# Side-chain swaps in a nanobody against a helix-turn-helix protein

The target was a DNA-binding helix-turn-helix protein from Actinomyces.

Target sequence: MSDPTFDFALTLRCYRKRLGLDQAELAELLNVTQATISRWEAGIRAPRDPVEVLMHLHELSDVFDDIVDDVIALAMSDAAGRVILTTYQINEHWWLADERARDLALPASMHQAATAQAAREISADDGTVVTIRASR

Starting nanobody, numbered sequentially along its chain: EVQVVESGGGLVQPGGSLRLSCAASGFTISTRLRALGWYRQAPGNQHERVAIITGHGYTEYPDSVKGRFTISRDNAKNTGYLQMNSLKSEDTAVYYCAAQLKNQGLKDYWGQGTQVTVSS

Modelled complex:
């Protein structure tokens, strides 16, 4: 925070958007109010300990990266050679399938963002066709 | 060079146990592994995945081995394992480990396989 080029508000917004979270979802994960996230991202107020908030964002980013790895590891192929990635539209459907997601109350939007990143990694290597589908 | 090498196969009686090892070289399991899988192939059949473990510890098994087989890893030894209990004659096959690494899409690195024979 003593770095004159550091912009906490913009950094927070970038991490939140990368994680696929809206402000209410991030607030829940950080145990603050949505209004607090809004004020921090607007630059109206800074957190008392910005380093602690950044550490939480890095921890969430590690979880996100695990989700990307899981999506790729569990990918299926159809008879035509297309790769099928499965994601969730509803939090409770993911939580039934994944104990860690349930225990951390991770929103399905995070899984969707991770799935898009997984799809990009797979297709970028050799043009493999990737289809994203919802889990039932 | 990224390699995995299986060991621990052999002949065992029905009801017995074996522990297979998958020694990794050319990468560090704790930092680079996306997933490690165990597969088996009996003559005349296509291969079947019997266990998978992801880099952070999520595991899956098909119904045919669930409750009897356990996949694990030891980061300090850079080695994965398949513990096989209550072995049956239908478990007879060549067993392979395969690794997927982070940031390499769907690329797999396969070992040469180890024979498991369950017979009286």
């Amino acid at each position: 925070m003593s770095d004159p080029t550091f912009d906490f508000a913009l950094t927070l917004r970038c991490y939140r958007k990368r994680l696929g979270l809206d402000q209410a979802e991030l607030a829940e994960l950080l145990n603050v109010t949505q209004a607090t996230i809004s004020r921090w991202e607007a630059g109206i107020r800074a957190p008392r300990d910005p380093v602690e908030v950044l550490m939480h964002l890095h921890e969430l980013s590690d979880v996100f990266d695990d989700i990307v790895d899981d999506v790729i590891a569990l990918a299926m192929s159809d008879a035509a050679g297309r790769v099928i990635l499965t994601t969730y539209q509803i939090n409770e459907h993911w939580w039934l399938a994944d104990e860690r997601a349930r225990d951390l109350a991770l929103p399905a939007s995070m899984h969707q963002a991770a799935t898009a990143q997984a799809a990009r990694e797979i297709s970028a290597d050799d043009g493999t066709v990737v289809t994203i589908r919802a889990s039932r | 060079e990224v390699q995995v090498v299986e060991s621990g196969g052999g002949l065992v009686q029905p009801g017995g146990s074996l522990r297979l090892s998958c020694a990794a070289s050319g990468f560090t399991i704790s930092t680079r592994l996306r997933a490690l899988g165990w597969y088996r192939q009996a003559p005349g059949n296509q291969h079947e995945r019997v266990a998978i473990i992801t880099g952070h510890g999520y595991t899956e098994y098909p119904d045919s081995v669930k409750g009897r087989f356990t996949i694990s890893r030891d980061n300090a030894k850079n080695t994965g394992y398949l513990q096989m209990n209550s072995l049956k004659s239908e478990d007879t096959a060549v067993y392979y480990c395969a690794a997927q690494l982070k940031n390499q899409g769907l690329k797999d690195y396969w070992g040469q396989g180890t024979q498991v024979t369950v017979s009286s």

Nothing was measured at the bench: all structures and effects on binding were computed predictions.

## The CDR contacts

The first candidate carried Y58I in CDR2, where the tyrosine only grazed target L74. The swap was predicted to be neutral, so the starting design remained the incumbent, the best so far. Isoleucine packed against target D70 and D98, but some CDR3 contacts disappeared, perhaps cancelling any benefit.

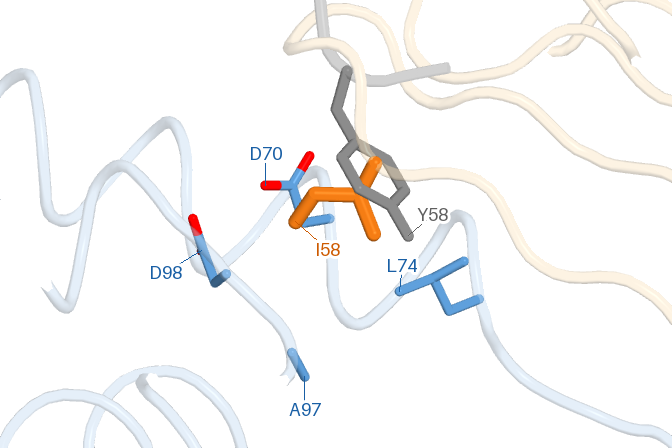
Y58I near target D70, L74, A97 and D98, with the old side chain gray, the new one orange and target residues blue. In every panel, a dashed line is a polar contact in that particular model; the text follows the consensus of the predictions, so the two can differ.

H56T replaced a CDR2 histidine that lay against target D66 and D70 and hydrogen-bonded to D70. This candidate came out behind in the prediction. It could not be placed reliably on the target, so no contacts explained the loss.

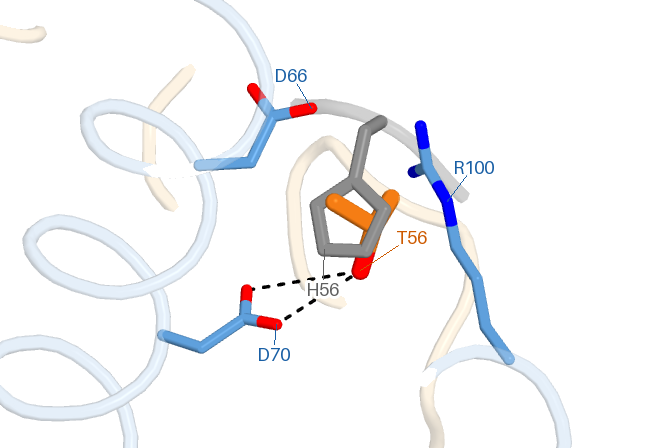
H56T beside target D66, D70 and R100.

In CDR1, R34Y removed an arginine that packed against target D69 and I72 and formed salt bridges with D69 and E121. The predicted loss was large. The binding geometry was uncertain, but a rigid ring may have fitted poorly where a flexible chain had lain.

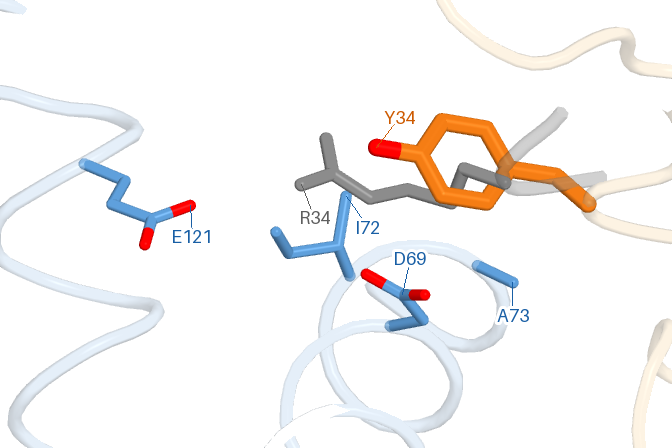
R34Y with target D69, I72, A73 and E121.

Q100Y changed a CDR3 glutamine that just brushed target I72 and A73. The candidate was predicted to bind far more weakly. No dependable structure emerged; possibly the position lacked room for tyrosine.

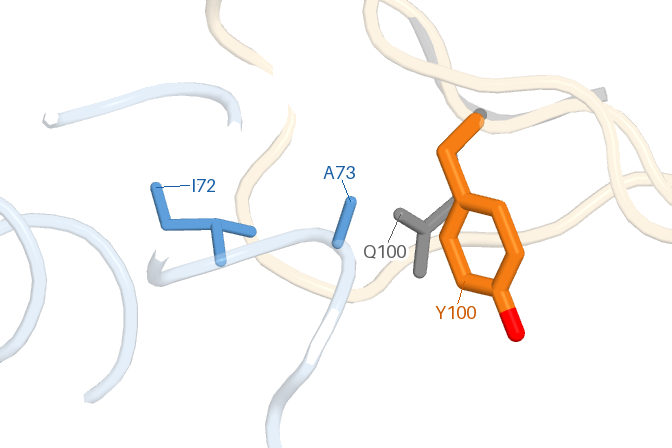
Q100Y next to target I72 and A73.

Further along CDR3, Q104R altered a residue joined to target E121 by a backbone hydrogen bond. The swap was predicted to be deleterious. With the nanobody's placement unresolved, the cause was unclear, although a nearby acid was evidently not enough to make arginine useful.

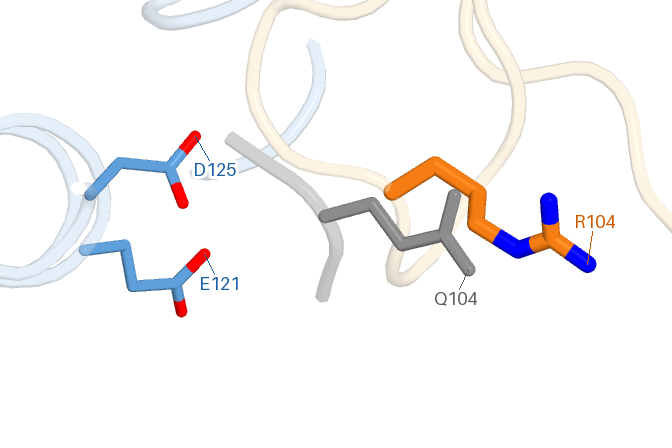
Q104R near target E121 and D125.

Another candidate combined H56T and Y58I, replacing both the histidine on target D66 and D70 and the tyrosine near L74. It came out ahead in the prediction and became the incumbent. T56 preserved the histidine's contacts, I58 reached target D70 and D98, and binder R34, A35 and T54 settled against target A73. Salt bridges from binder R34 to target E121 and from binder K102 to target D69 were lost. Since neither swap had helped alone, the two probably depended on each other, perhaps because removing both rings let CDR2 sit closer.

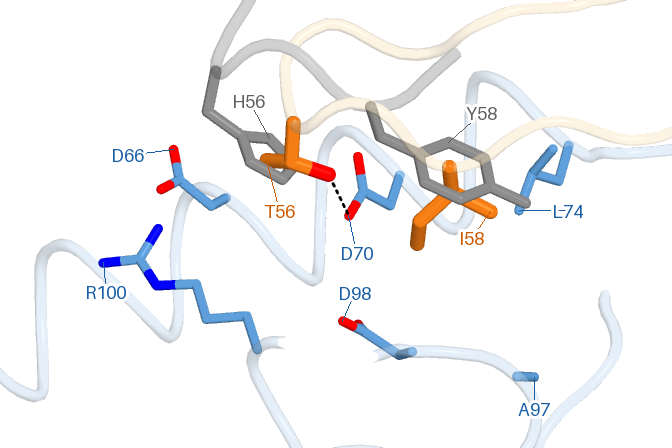
H56T and Y58I among target D66, D70, L74 and D98.

## CDR1 and CDR2 along the target helix

R34S shortened the arginine that now spanned target D69, I72 and A73 and formed a salt bridge with D69. The result was a predicted loss. Serine touched only D69, suggesting that it was too short to cover this stretch of helix.

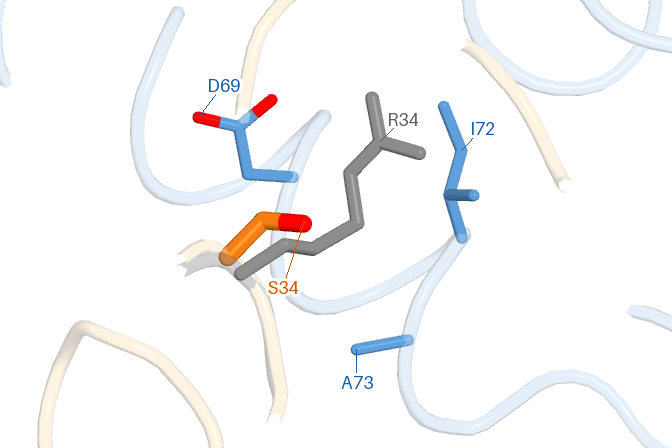
R34S facing target D69, I72 and A73.

R32D reversed the charge of a CDR1 residue with no persistent target contact. The swap was predicted to be beneficial and was carried forward. Aspartate made no lasting contact either, although binder T54 gained packing against target D70, and binder L106 against target D125. An indirect effect on loop shape was plausible, but the contacts did not establish it.

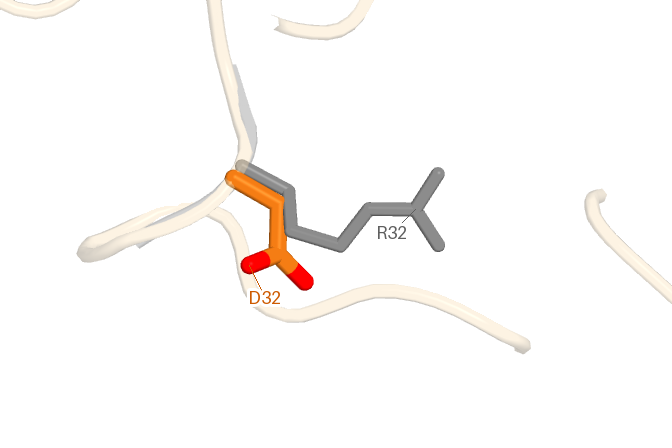
R32D, with no target residue close enough to be drawn.

A35I, T54I and I58K were tried together. Binder A35 had rested on target A73, and I58 on target D70 and D98; T54 had hydrogen-bonded to target D70 while packing against D70, A73 and L74. The combination was predicted to destabilize the complex severely, and it yielded no trustworthy arrangement. Added bulk and the missing threonine hydroxyl were possible causes, but no single swap could be blamed.

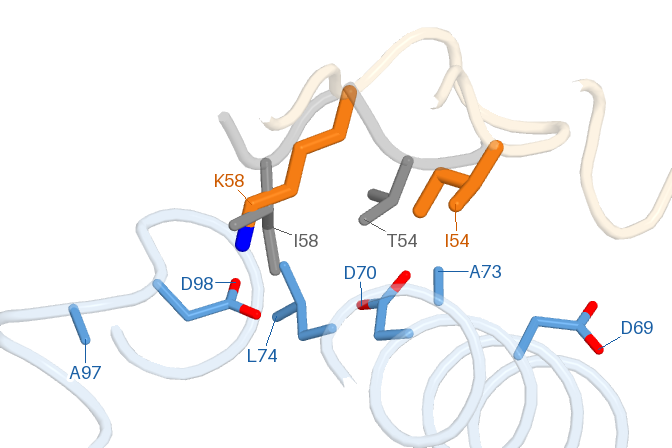
T54I and I58K near target D70, A73, L74 and D98.

The next candidate carried S30A, A35G and E60Q. In CDR1, S30 had no regular partner and A35 touched target A73; in CDR2, E60 leaned on target L74. A predicted gain brought all three swaps into the incumbent. G35 only skimmed target A73, while Q60 stayed on target L74, joined there by binder I52. A closer fit or less negative charge near an acidic target might have helped, though the swaps were not separated.

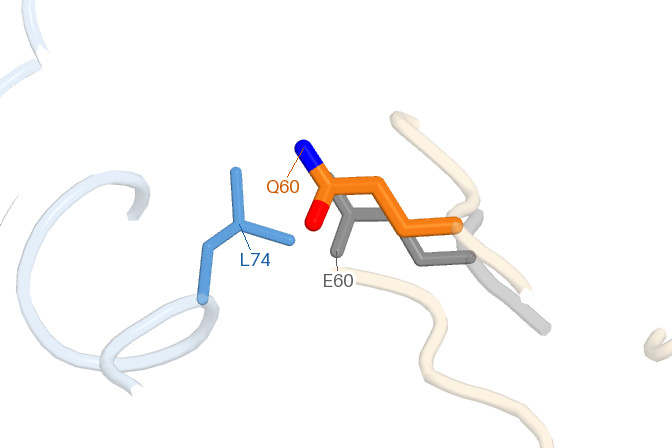
E60Q beside target L74.

T54N exchanged the threonine that hydrogen-bonded to target D70 and nestled against D70, A73 and L74. This candidate fell far behind in the prediction, with no well-defined binding mode. Asparagine can also donate hydrogen bonds, so threonine's compact, branched shape probably mattered along with its polarity.

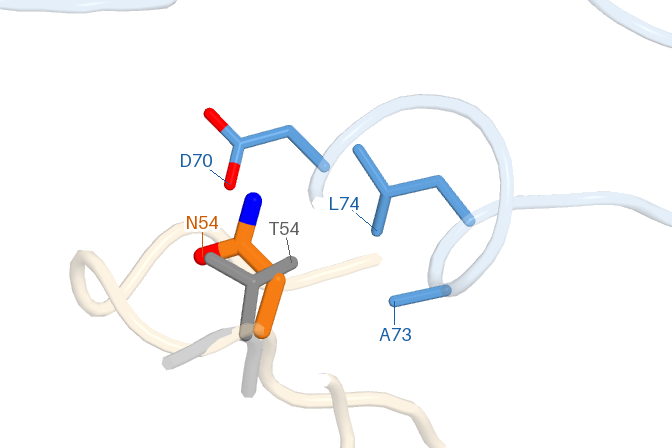
T54N with target D70, A73 and L74.

## The nonpolar patch

I52R, Q100P and L106F changed CDR2 and CDR3 at once. Binder I52 had contacted target L74, Q100 had grazed target I72, and L106 had lain against target I122 and D125. Predicted binding was much weaker. R52 hydrogen-bonded to the backbone of target A73, F106 reached target I72, A75, V83 and I122, and P100 had no stable contact. The cost of burying a charge or constraining the loop with proline may have outweighed the added packing.

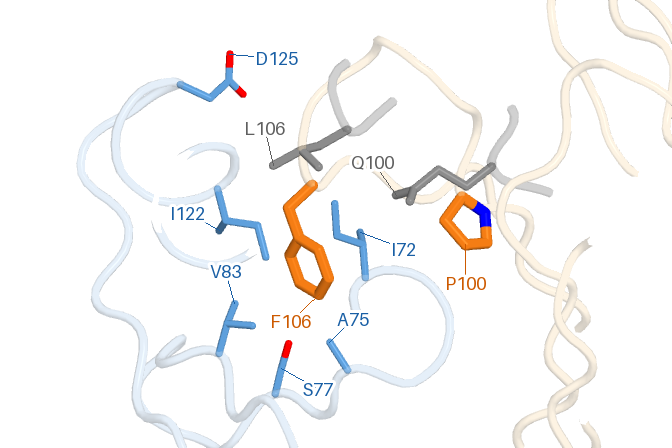
L106F and Q100P near target I72, A75, V83, I122 and D125.

G35E and I52L replaced the glycine that skimmed target A73 and the isoleucine on target L74. The pair produced a large predicted loss. E35 pressed against target A73, while L52 scarcely reached A73 or L74. Binder T54 and I58 stopped packing against target D70, and framework R49 lost its hydrogen bond to the backbone of target L74. Glutamate may have wedged the surfaces apart, although leucine's different branching could also have contributed.

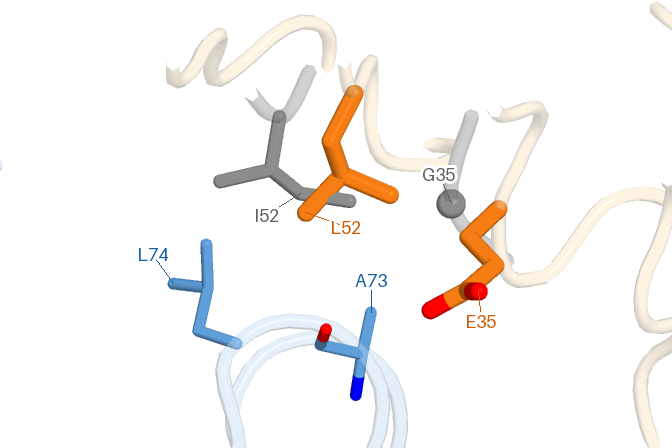
I52L and G35E opposite target A73 and L74.

## Around the target's aspartates

R34H, T56G and Q100V altered all three loops. R34 had covered target D69, I72 and A73, with a salt bridge to D69; T56 had touched target D66 and hydrogen-bonded to D70; Q100 had brushed target I72. The set was predicted to be strongly deleterious. H34 hydrogen-bonded to target D69 and E121 and touched I72, G56 made backbone hydrogen bonds to target D70 and R100, and V100 found no steady partner. These bonds apparently could not replace the lost packing, the arginine's salt bridge and the bond from binder R49 to target L74.

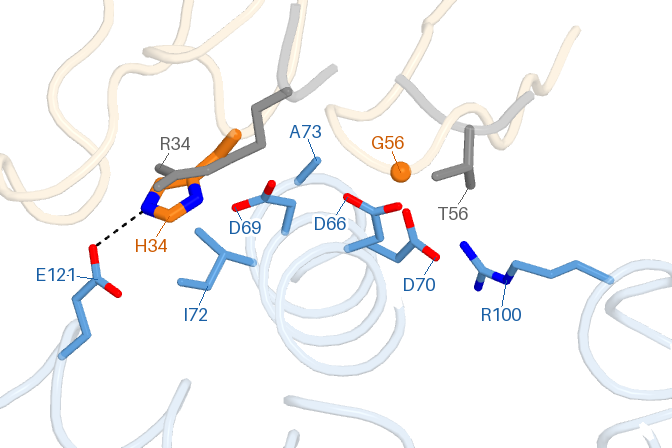
R34H and T56G among target D66, D69, D70, I72, R100 and E121.

R34W and I58K replaced that same arginine and the isoleucine on target D70 and D98. The prediction put this candidate far behind the incumbent. W34 hydrogen-bonded to target D69 and packed against D69 and I72 but missed A73. K58 formed a salt bridge with target D98 and touched L74, leaving D70. Poorer shape matching at either position could have outweighed the new polar contacts.

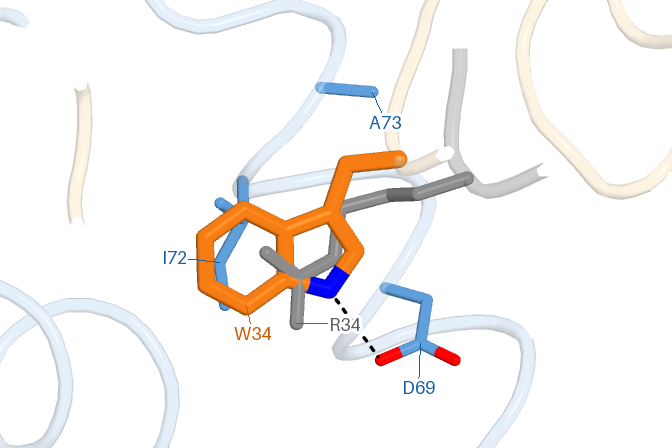
R34W against target D69, I72 and A73.

T54G and I58V trimmed the threonine on target D70, A73 and L74 and the isoleucine on D70 and D98. Together they were predicted to destabilize the complex greatly. V58 kept the isoleucine's partners and added target L74, whereas G54 made only glancing contact and lacked the hydrogen bond to target D70. Removing threonine was thus the likelier cause, though it was not isolated.

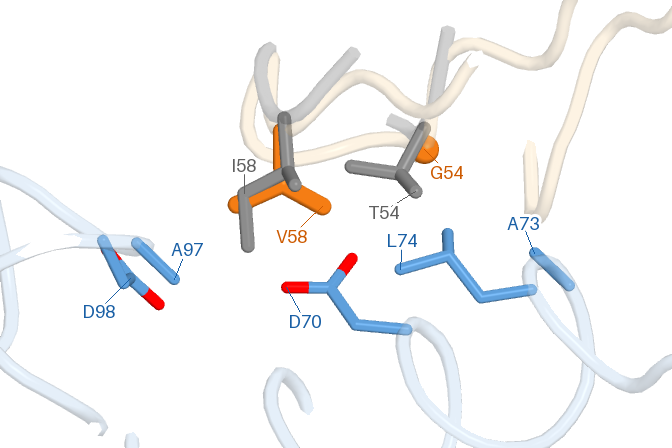
I58V and T54G near target D70, A73, L74 and D98.

R34Y was then paired with T54R, changing the arginine along target D69, I72 and A73 and the threonine bonded to D70. The candidate was predicted to bind far more weakly, and its position on the target was uncertain. This agreed with the predicted loss for R34Y alone, and an arginine at binder position 54 may have added crowding.

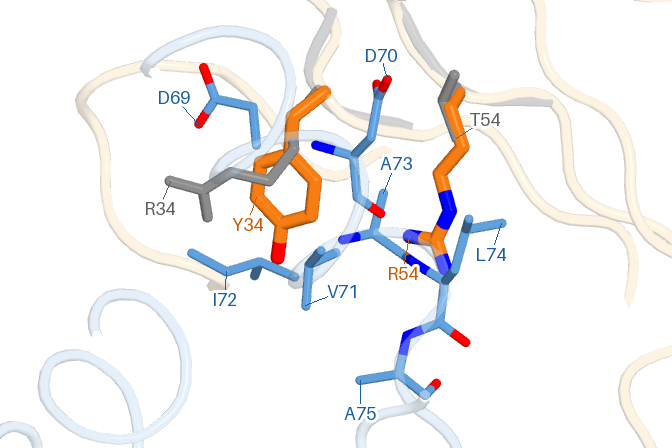
R34Y and T54R laid onto the incumbent's pose, near target D69, D70, I72, A73 and L74.

D32E and R34Q changed an aspartate without lasting contacts and the arginine salt-bridged to target D69. Predicted binding was essentially unchanged, and the incumbent stayed. Q34 lacked the salt bridge but still lay along target D69, I72 and A73, while binder L106 traded target D125 for V83. Unless D32E compensated for a loss, reach and flexibility at position 34 seemed more important than charge.

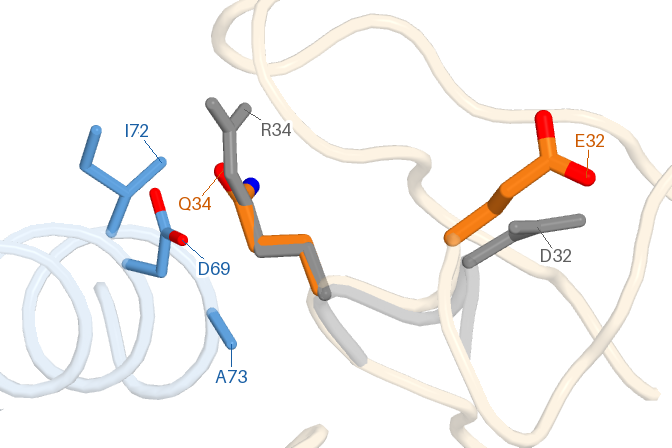
R34Q and D32E with target D69, I72 and A73.

## The interface as a whole

The best design of the series carried S30A, R32D, A35G, H56T, Y58I and E60Q. It was predicted to bind far more tightly than the start, and its interface was modelled with confidence.

Final sequence: EVQVVESGGGLVQPGGSLRLSCAASGFTIATDLRGLGWYRQAPGNQHERVAIITGTGITQYPDSVKGRFTISRDNAKNTGYLQMNSLKSEDTAVYYCAAQLKNQGLKDYWGQGTQVTVSS

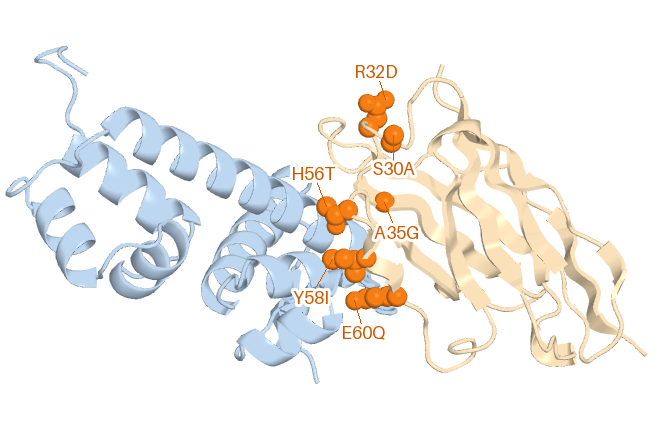
The final complex, with the target pale blue, the binder pale orange and side chains that differ from the start as orange spheres.

The predictions favored a binder fitted closely to the target helix from D66 to L74. Binder position 34 did best with a long, flexible side chain across target D69, I72 and A73: arginine, or possibly glutamine. In CDR2, they favored threonines at 54 and 56, both hydrogen-bonded to target D70, but T56 only in company with I58, which packed against target D70 and D98. Binder I52 and Q60 covered target L74, framework R49 hydrogen-bonded to the backbone of target A73, L74 and A75, and binder L106 rested on target I122 and D125. The preferred designs also had a small residue at binder position 35 and an acidic one at 32.

The predictions disfavored serine or an aromatic ring at binder position 34, any tested replacement of T54, tyrosine at 100 and arginine at 104. Bulk at 35 and positive charge at 52 or 58 also appeared unfavorable, though only in combined swaps. Overall, they favored preserving snug packing over adding hydrogen bonds or salt bridges at its expense.